Engineer: The target is a TIGR01244 family phosphatase from Hyphomicrobiales, possibly just one domain of it, and the design is a 67-residue minibinder.

Target sequence: MFFFRGSKPSIRKIDDRCSISGQIGVDDVKAIAEAGFKAIVCSRPDNEQSGQPAFADIAREARKHGLAAAHIPVSGFLTQSQAMRFRETMDAVDGPVLVYCLSGARAASLYSTYRK

Starting binder: DLFFDFFFKADLRELNMITKAIDYFYYYGKDDEDLEKKIKEFLKEFGFFDEKFIELAVKVIKDFLNQ

Predicted starting complex, target first:
Amino acid sequence: MFFFRGSKPSIRKIDDRCSISGQIGVDDVKAIAEAGFKAIVCSRPDNEQSGQPAFADIAREARKHGLAAAHIPVSGFLTQSQAMRFRETMDAVDGPVLVYCLSGARAASLYSTYRK
Amino acid sequence: DLFFDFFFKADLRELNMITKAIDYFYYYGKDDEDLEKKIKEFLKEFGFFDEKFIELAVKVIKDFLNQ
Repeated sequence: MFFFRGSKPSIRKIDDRCSISGQIGVDDVKAIAEAGFKAIVCSRPDNEQSGQPAFADIAREARKHGLAAAHIPVSGFLTQSQAMRFRETMDAVDGPVLVYCLSGARAASLYSTYRK
Repeated sequence: DLFFDFFFKADLRELNMITKAIDYFYYYGKDDEDLEKKIKEFLKEFGFFDEKFIELAVKVIKDFLNQ
């Protein structure tokens, strides 16, 4: 199976407010906007891996498509400060949000703090 | 529904464990033939010994690795 290079990110819907994903690319942002998402939240610190798309480039493309973009990087233990920033971000967006990191796991963890 | 049950019921320690495990195995062996055994060893090193919890966590971790 050789579709990993150039493969679309796997988006998992949690509910009507949140979907999670592994790392996205700039080229994915248009499709994300067309799918009806209103915001993209990155929970991955920049420079975790060689060749990683920078959040600034994702955010620039998101703005071109009318999407809000926020960066809430989690590099160690998930903190109450990160959960509070995430809550503020979610409360500022009316509609579905895509939250991504490397694998989606940090994104899911952030959302669980909001929905609880 | 297994995925959602775990994440919405997990406390902060459990959330941090599962996140570290997924990111670790994402880089180091999602296709390893001994993956489940190695995940269980990782969870025990992180201080989790309840077999019911371990079996649930393994399933959630593998689900993320196969996405």

Where is the site?

Analyst: It spans the target's helix from A105 to R115, strand residues R12, I14 and I20, and loops around F77 and S103. Every structure and effect here is computed, not measured. Changes are always in the binder, each step compared with the parent sequence, the best design so far.

Engineer: The first step is L15T, D23Q and F64W. L15 touches target S109, D23 meets target L102, S103 and R106, and F64 lies against target I20 and S103 through A105. Is complex formation favoured or disfavoured?

Analyst: Strongly disfavoured in the prediction, with no reliable placement of the binder. Glutamine cannot keep the salt bridge to R106, and tryptophan may be too bulky, but the effects can't be separated.

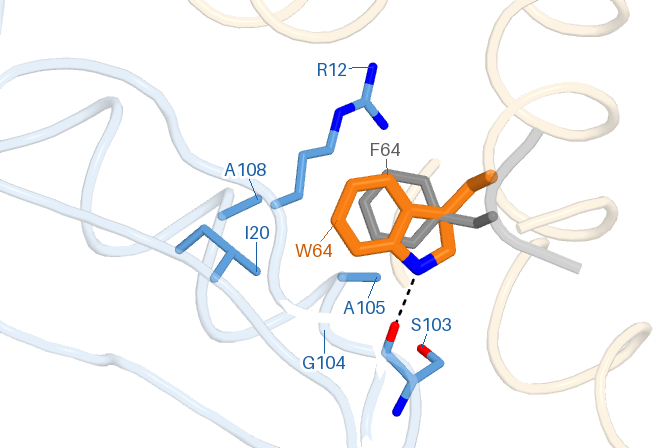
F64W near target I20, G104 and A105, with the old side chain gray, the new one orange and target residues blue. Dashes in these pictures mark polar contacts in a single prediction; the text counts only contacts that most of the models share.

Engineer: Next come F4M, F7K and F64Q. F4 touches target I14, and F7 target A108 and S109. Is the effect on affinity positive, negative or null?

Analyst: Predicted to be sharply negative, with no dependable pose. Removing these aromatic rings together probably strips too much cover from a largely nonpolar surface.

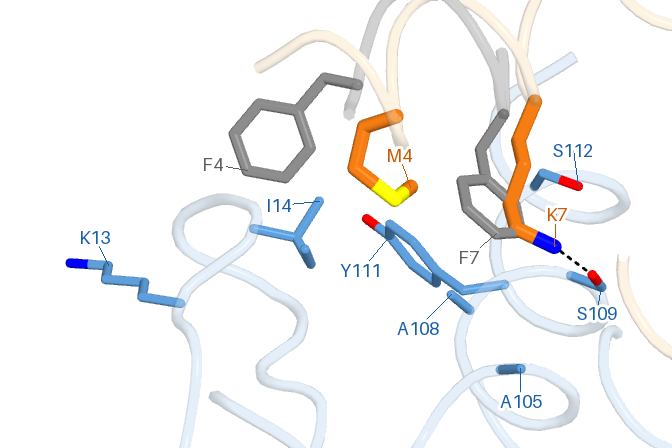
F7K and F4M near target I14, A108 and S109.

Engineer: Y27 hydrogen-bonds to target R44 and Q49 and touches L102. What is your verdict on Y27K?

Analyst: Neutral; predicted binding is about flat, so the parent stays. Lysine keeps only the L102 contact, suggesting those hydrogen bonds add little.

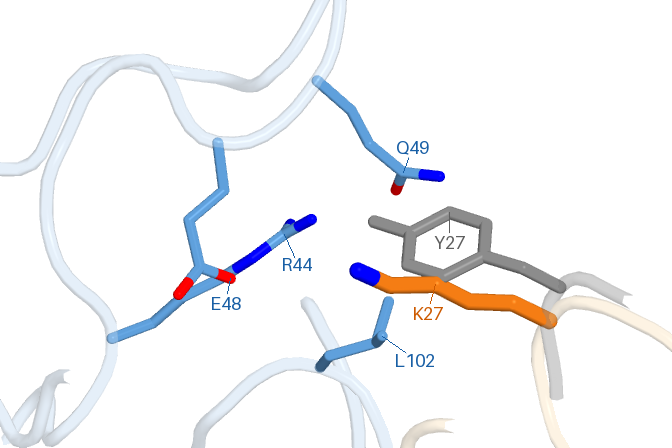
Y27K near target R44, Q49 and L102.

Engineer: D11, in a binder loop, only grazes target K116. Does D11F bring stronger binding?

Analyst: No, predicted binding weakens greatly, and the pose becomes uncertain. So faint a contact doesn't explain that. Aspartate may cap the start of the binder's second helix, which phenylalanine cannot do.

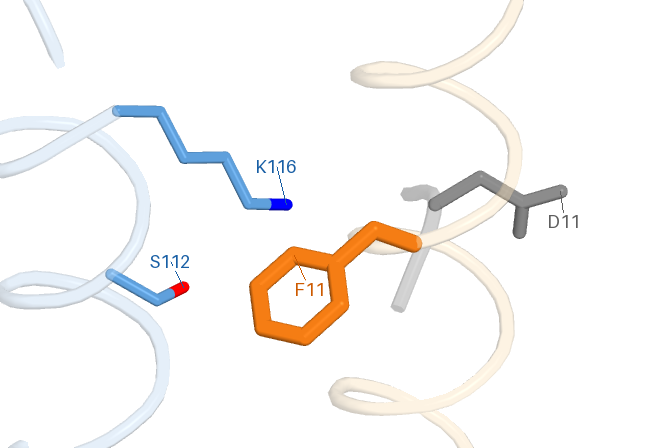
D11F laid onto the parent's pose, near target S112 and K116.

Engineer: Take D11Y, T19S and D63W. T19 touches target A105 and R106 and hydrogen-bonds to S109, while D63 pairs with target R12. Do these favour the complex?

Analyst: They heavily disfavour it in the model, which finds no convincing arrangement. Another aromatic ring at binder position 11 could be enough, though a methyl group and a salt bridge go too.

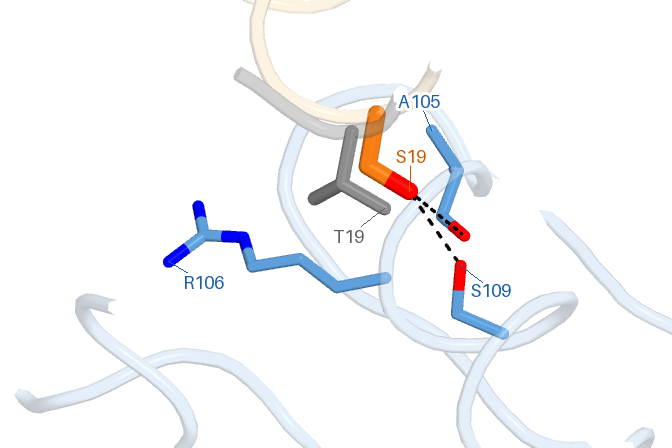
T19S near target A105, R106 and S109.

Engineer: What is the effect on affinity of F3D with T19F? F3 lies against target R12, I14, I20 and A108.

Analyst: Positive, as predicted, and this becomes the parent. F19 gives up the S109 hydrogen bond but reaches target V74 as well as A105 and R106. D3 makes no lasting contact. Binder F4 picks up target I20 and binder K20 bonds to the target's G76 backbone, while binder F7 loses S109 and D63 loses its salt bridge. The ring plausibly fills space threonine left empty, though neither change is isolated.

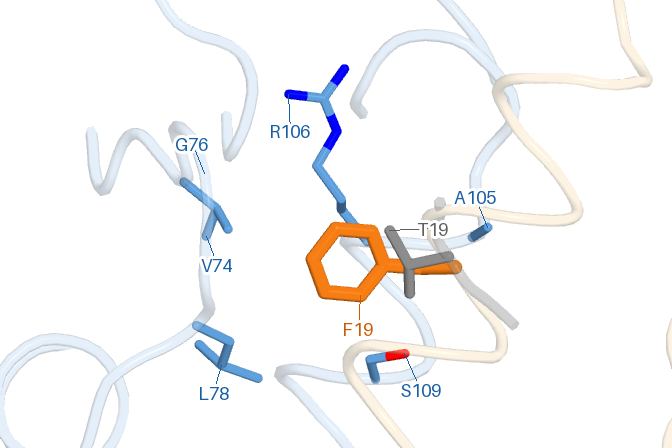
T19F near target V74, A105, R106 and S109.

Engineer: How do you judge D11E with N16A? N16 touches target F77 and L78 and hydrogen-bonds to the L78 backbone.

Analyst: Very unfavourable; expected binding drops steeply. A16 keeps only F77, and E11 has no stable partner. Binder K20 shifts its bond from target G76 to S75, and binder D23 loses its bond to target S103. New contacts, including binder R13 with target F77, don't compensate. Asparagine may anchor this target loop, but glutamate could also be a poorer helix cap.

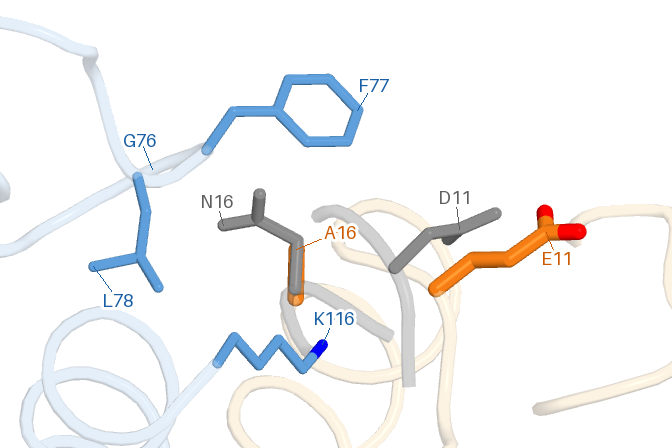
N16A and D11E near target F77, L78 and K116.

Engineer: Now F19S, Y27K and K37E. F19 touches target V74, A105 and R106, Y27 meets target Q49 and L102, and K37 has no regular partner. Is binding stronger?

Analyst: No, it is predicted to weaken. S19 hydrogen-bonds to target S109, K27 keeps only L102, E37 stays unengaged, and binder K20 loses its G76 bond. Since Y27K was neutral earlier, losing the ring is the likeliest cause.

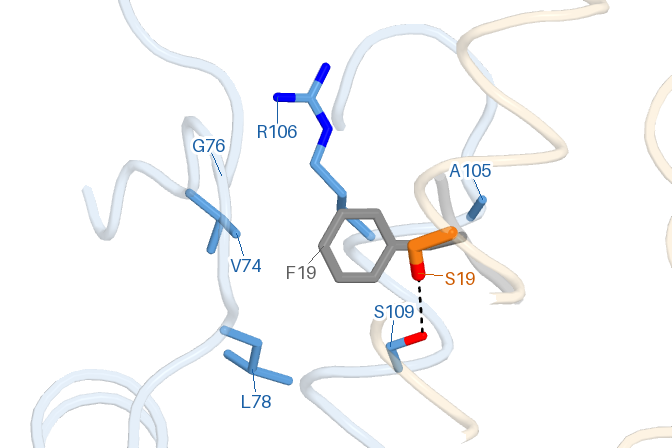
F19S near target V74, A105, R106 and S109.

Engineer: Consider F4I, A10Y and F19V. F4 touches target I14 and I20, and A10's backbone bonds to target K116. Is the complex favoured?

Analyst: Markedly disfavoured, by prediction. I4 keeps only I14, Y10 loses K116, and V19 retains A105 and R106 but misses V74. Binder F7, L15 and K20 also lose contacts, though F7 regains target S109 and D63 its salt bridge. The smaller branched side chains may lack the rings' reach.

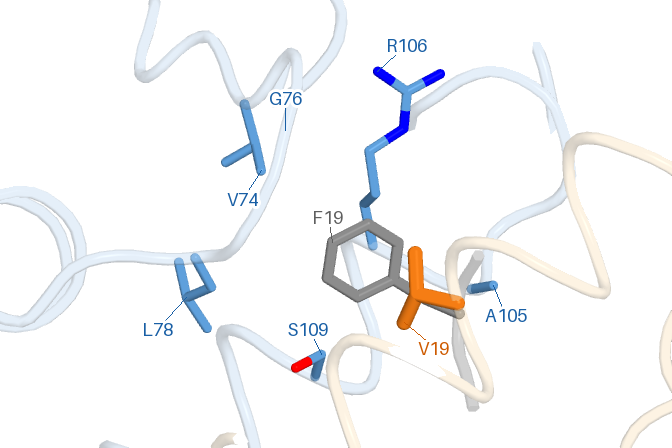
F19V near target V74, A105 and R106.

Engineer: K20 bonds to the target's G76 backbone and touches F77. Which way does K20N move affinity?

Analyst: The computed effect is positive, and it is carried forward. N20 keeps the G76 bond and gives up F77, while binder F19 gains both G76 and F77. The shorter side chain probably lets that target loop settle against the ring.

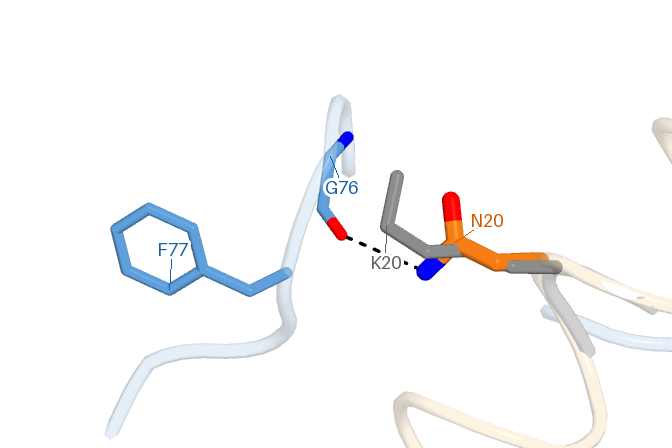
K20N near target G76 and F77.

Engineer: Your verdict on F7L, L15Q and Q67R? F7 touches target A108 and bonds through its backbone to S112, L15 meets target S109, and Q67 target R12.

Analyst: Unfavourable; modelled binding falls a long way, leaving no trustworthy pose. Nonpolar cover over the target helix shrinks, and arginine may repel R12. Either could matter.

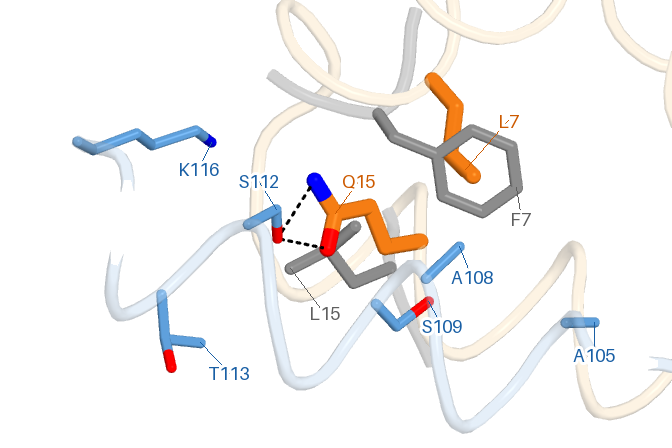
L15Q and F7L near target A108, S109 and S112.

Engineer: Do F7P, L12F and F19Y strengthen binding? L12 touches target L78, and F19 now meets target V74, G76 through L78, A105 and R106.

Analyst: No, predicted binding is far weaker, with the binder's position unresolved. Proline probably disrupts the binder's first helix, so this says little about tyrosine at position 19.

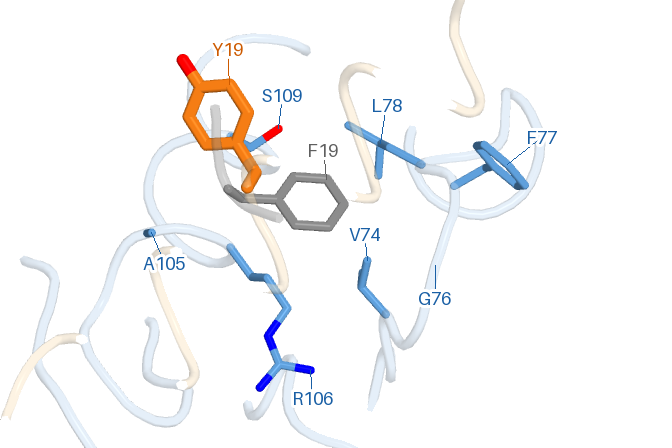
F19Y near target V74, F77, L78 and R106.

Engineer: Next are F8V, D23G and Y27R. F8 lies against target I14, Y111, S112 and R115, D23 still meets target L102, S103 and R106, and Y27 bonds to target Q49. Favoured or disfavoured?

Analyst: Strongly disfavoured; no credible complex is predicted. Glycine removes the acidic group and may loosen the binder's helix, while valine offers much less surface than phenylalanine.

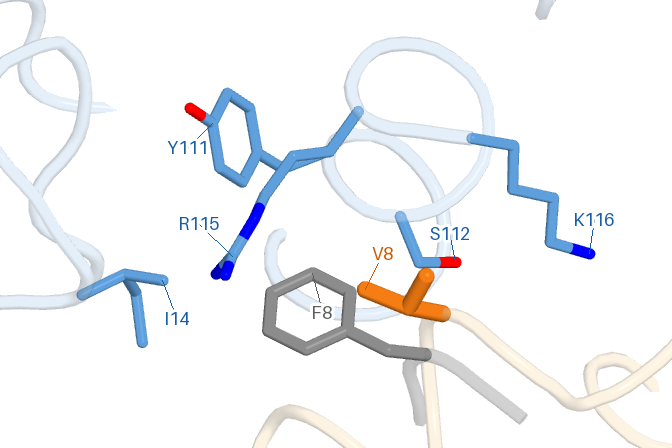
F8V near target I14, Y111, S112 and R115.

Engineer: What do N16W, D23E and Y27D do to affinity? The old residues bond to the target's L78 backbone, S103 and R106, and Q49, respectively.

Analyst: The predicted effect is severely negative, and no pose is secure. Glutamate keeps the charge but may be too long, and tryptophan probably can't reproduce asparagine's backbone bond.

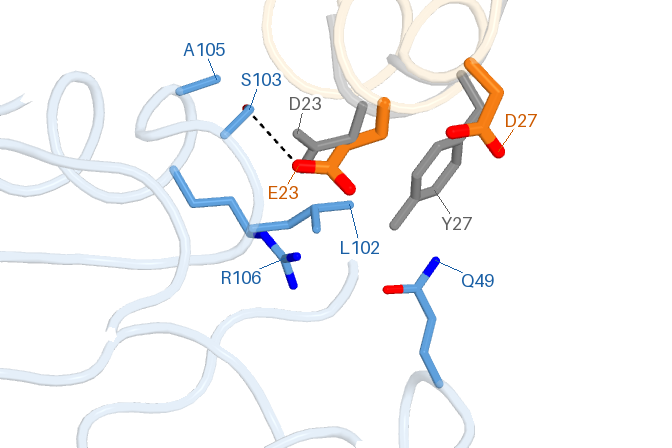
D23E and Y27D near target Q49, S103 and R106.

Engineer: How would you rate D23Y alone, replacing the partner of target S103 and R106?

Analyst: Highly unfavourable for predicted binding, without a well-defined pose. This isolates the position, and suggests it needs a short acid that can accept S103's hydrogen bond while pairing with R106.

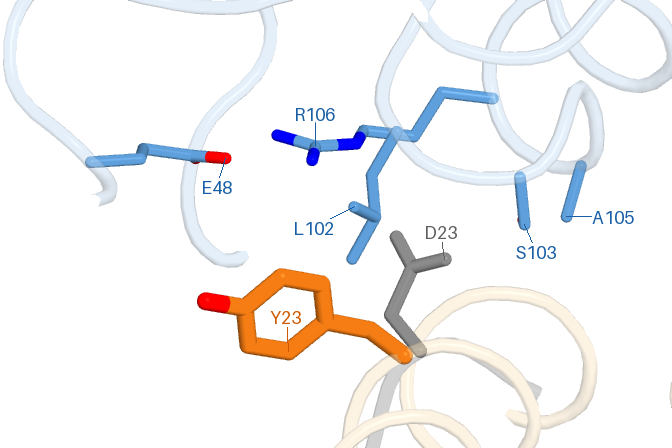
D23Y laid onto the parent's pose, near target L102, S103 and R106.

Engineer: D34 sits in a binder loop with no persistent target contact. Does D34N bind more strongly?

Analyst: No; predicted binding roughly matches the parent, which stays. N34 doesn't engage the target either, so this charge seems unimportant.

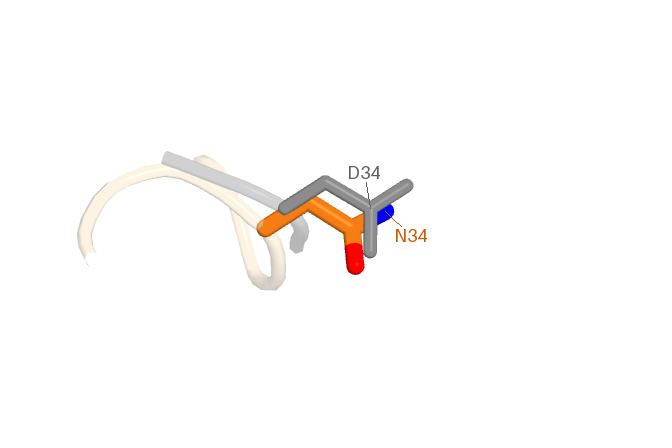
D34N, with no target residue close enough to draw.

Engineer: Now F8L, Y27K and E33K. F8 touches target I14, Y111, S112 and R115, Y27 bonds to target Q49, and E33 has no regular partner. Is formation favoured?

Analyst: Favoured in the prediction, and all three are kept. L8 touches only R115, K27 lies against target Q49 and L102, and K33 stays unengaged. Binder F4 trades target I20 for Y111, and binder L2 moves onto target I14 and I20. Leucine may make room for that rearrangement, but no single change can take the credit.

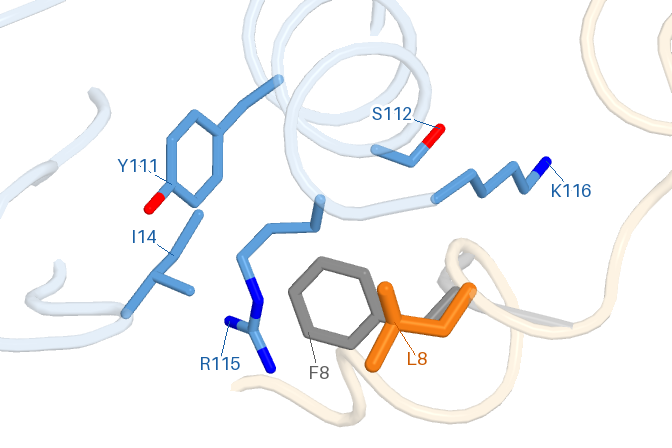
F8L near target I14, Y111 and R115.

Engineer: E41K, L43I and L65V alter residues in the binder's third and fourth helices, none in sustained contact with the target. What is their effect on affinity?

Analyst: Positive by computation, giving a new parent. The replacements don't engage the target either, so contacts offer no explanation. An effect on the binder's own fold is possible.

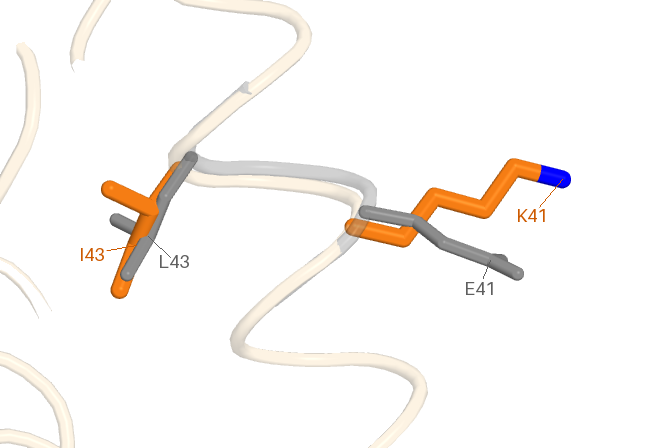
E41K and L43I, with no target residue close enough to draw.

Engineer: And your verdict on F4Q, L12A and D23E? F4 now touches target I14, A108, Y111 and S112, L12 meets target L78, and D23 bonds to target S103 and R106.

Analyst: Unfavourable; expected binding drops sharply and the binder can't be placed reliably. Nonpolar contact is probably lost on both sides of the site, and the acid is lengthened again.

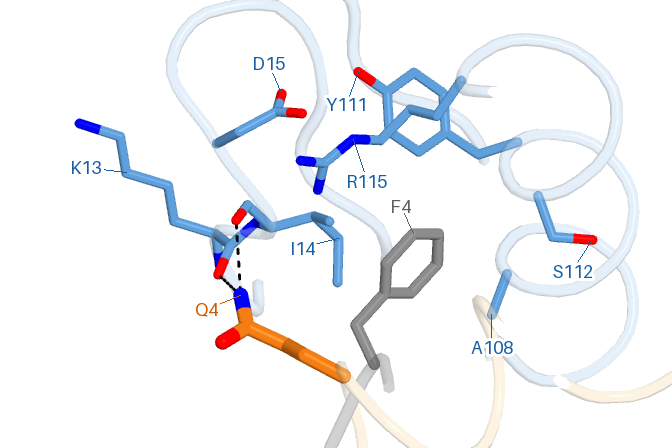
F4Q near target I14, A108, Y111 and S112.

Engineer: Which design is best overall?

Analyst: The one carrying F3D, F8L, T19F, K20N, Y27K, E33K, E41K, L43I and L65V. It is predicted to bind far better than the start, with a confidently modelled interface.

Final binder: DLDFDFFLKADLRELNMIFNAIDYFYKYGKDDKDLEKKIKKFIKEFGFFDEKFIELAVKVIKDFVNQ

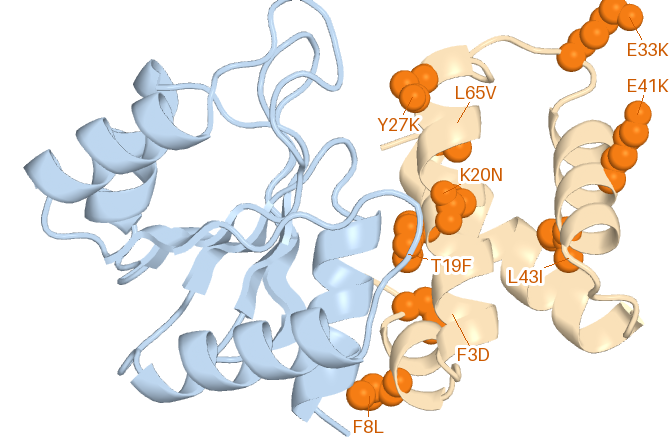
The whole final complex, with the target pale blue, the binder pale orange and side chains that differ from the start as orange spheres.

Engineer: So what does this target want from a binder?

Analyst: The predictions favour nonpolar cover with well-placed polar anchors. Binder F19 supplies a large ring between the target's V74 to L78 loop and A105 and R106. Binder N16 and N20 offer short amides to that loop's backbone, and binder D23 a short acid for target S103 and R106. Binder L2, F4, F7 and F64 cover the patch around target I14, I20, A105 and A108, while binder L12 and L15 meet target L78 and S109. Binder D63 pairs with target R12 in the final model.

They also favour keeping binder D11, despite its minimal contact, whereas binder position 27 tolerates lysine and position 8 can take leucine. Avoid aromatics at binder positions 11 and 23. Other replacements of D23, small residues at 19, and polar ones at 4, 7, 15 or 64 also look risky, though those appear only alongside other changes.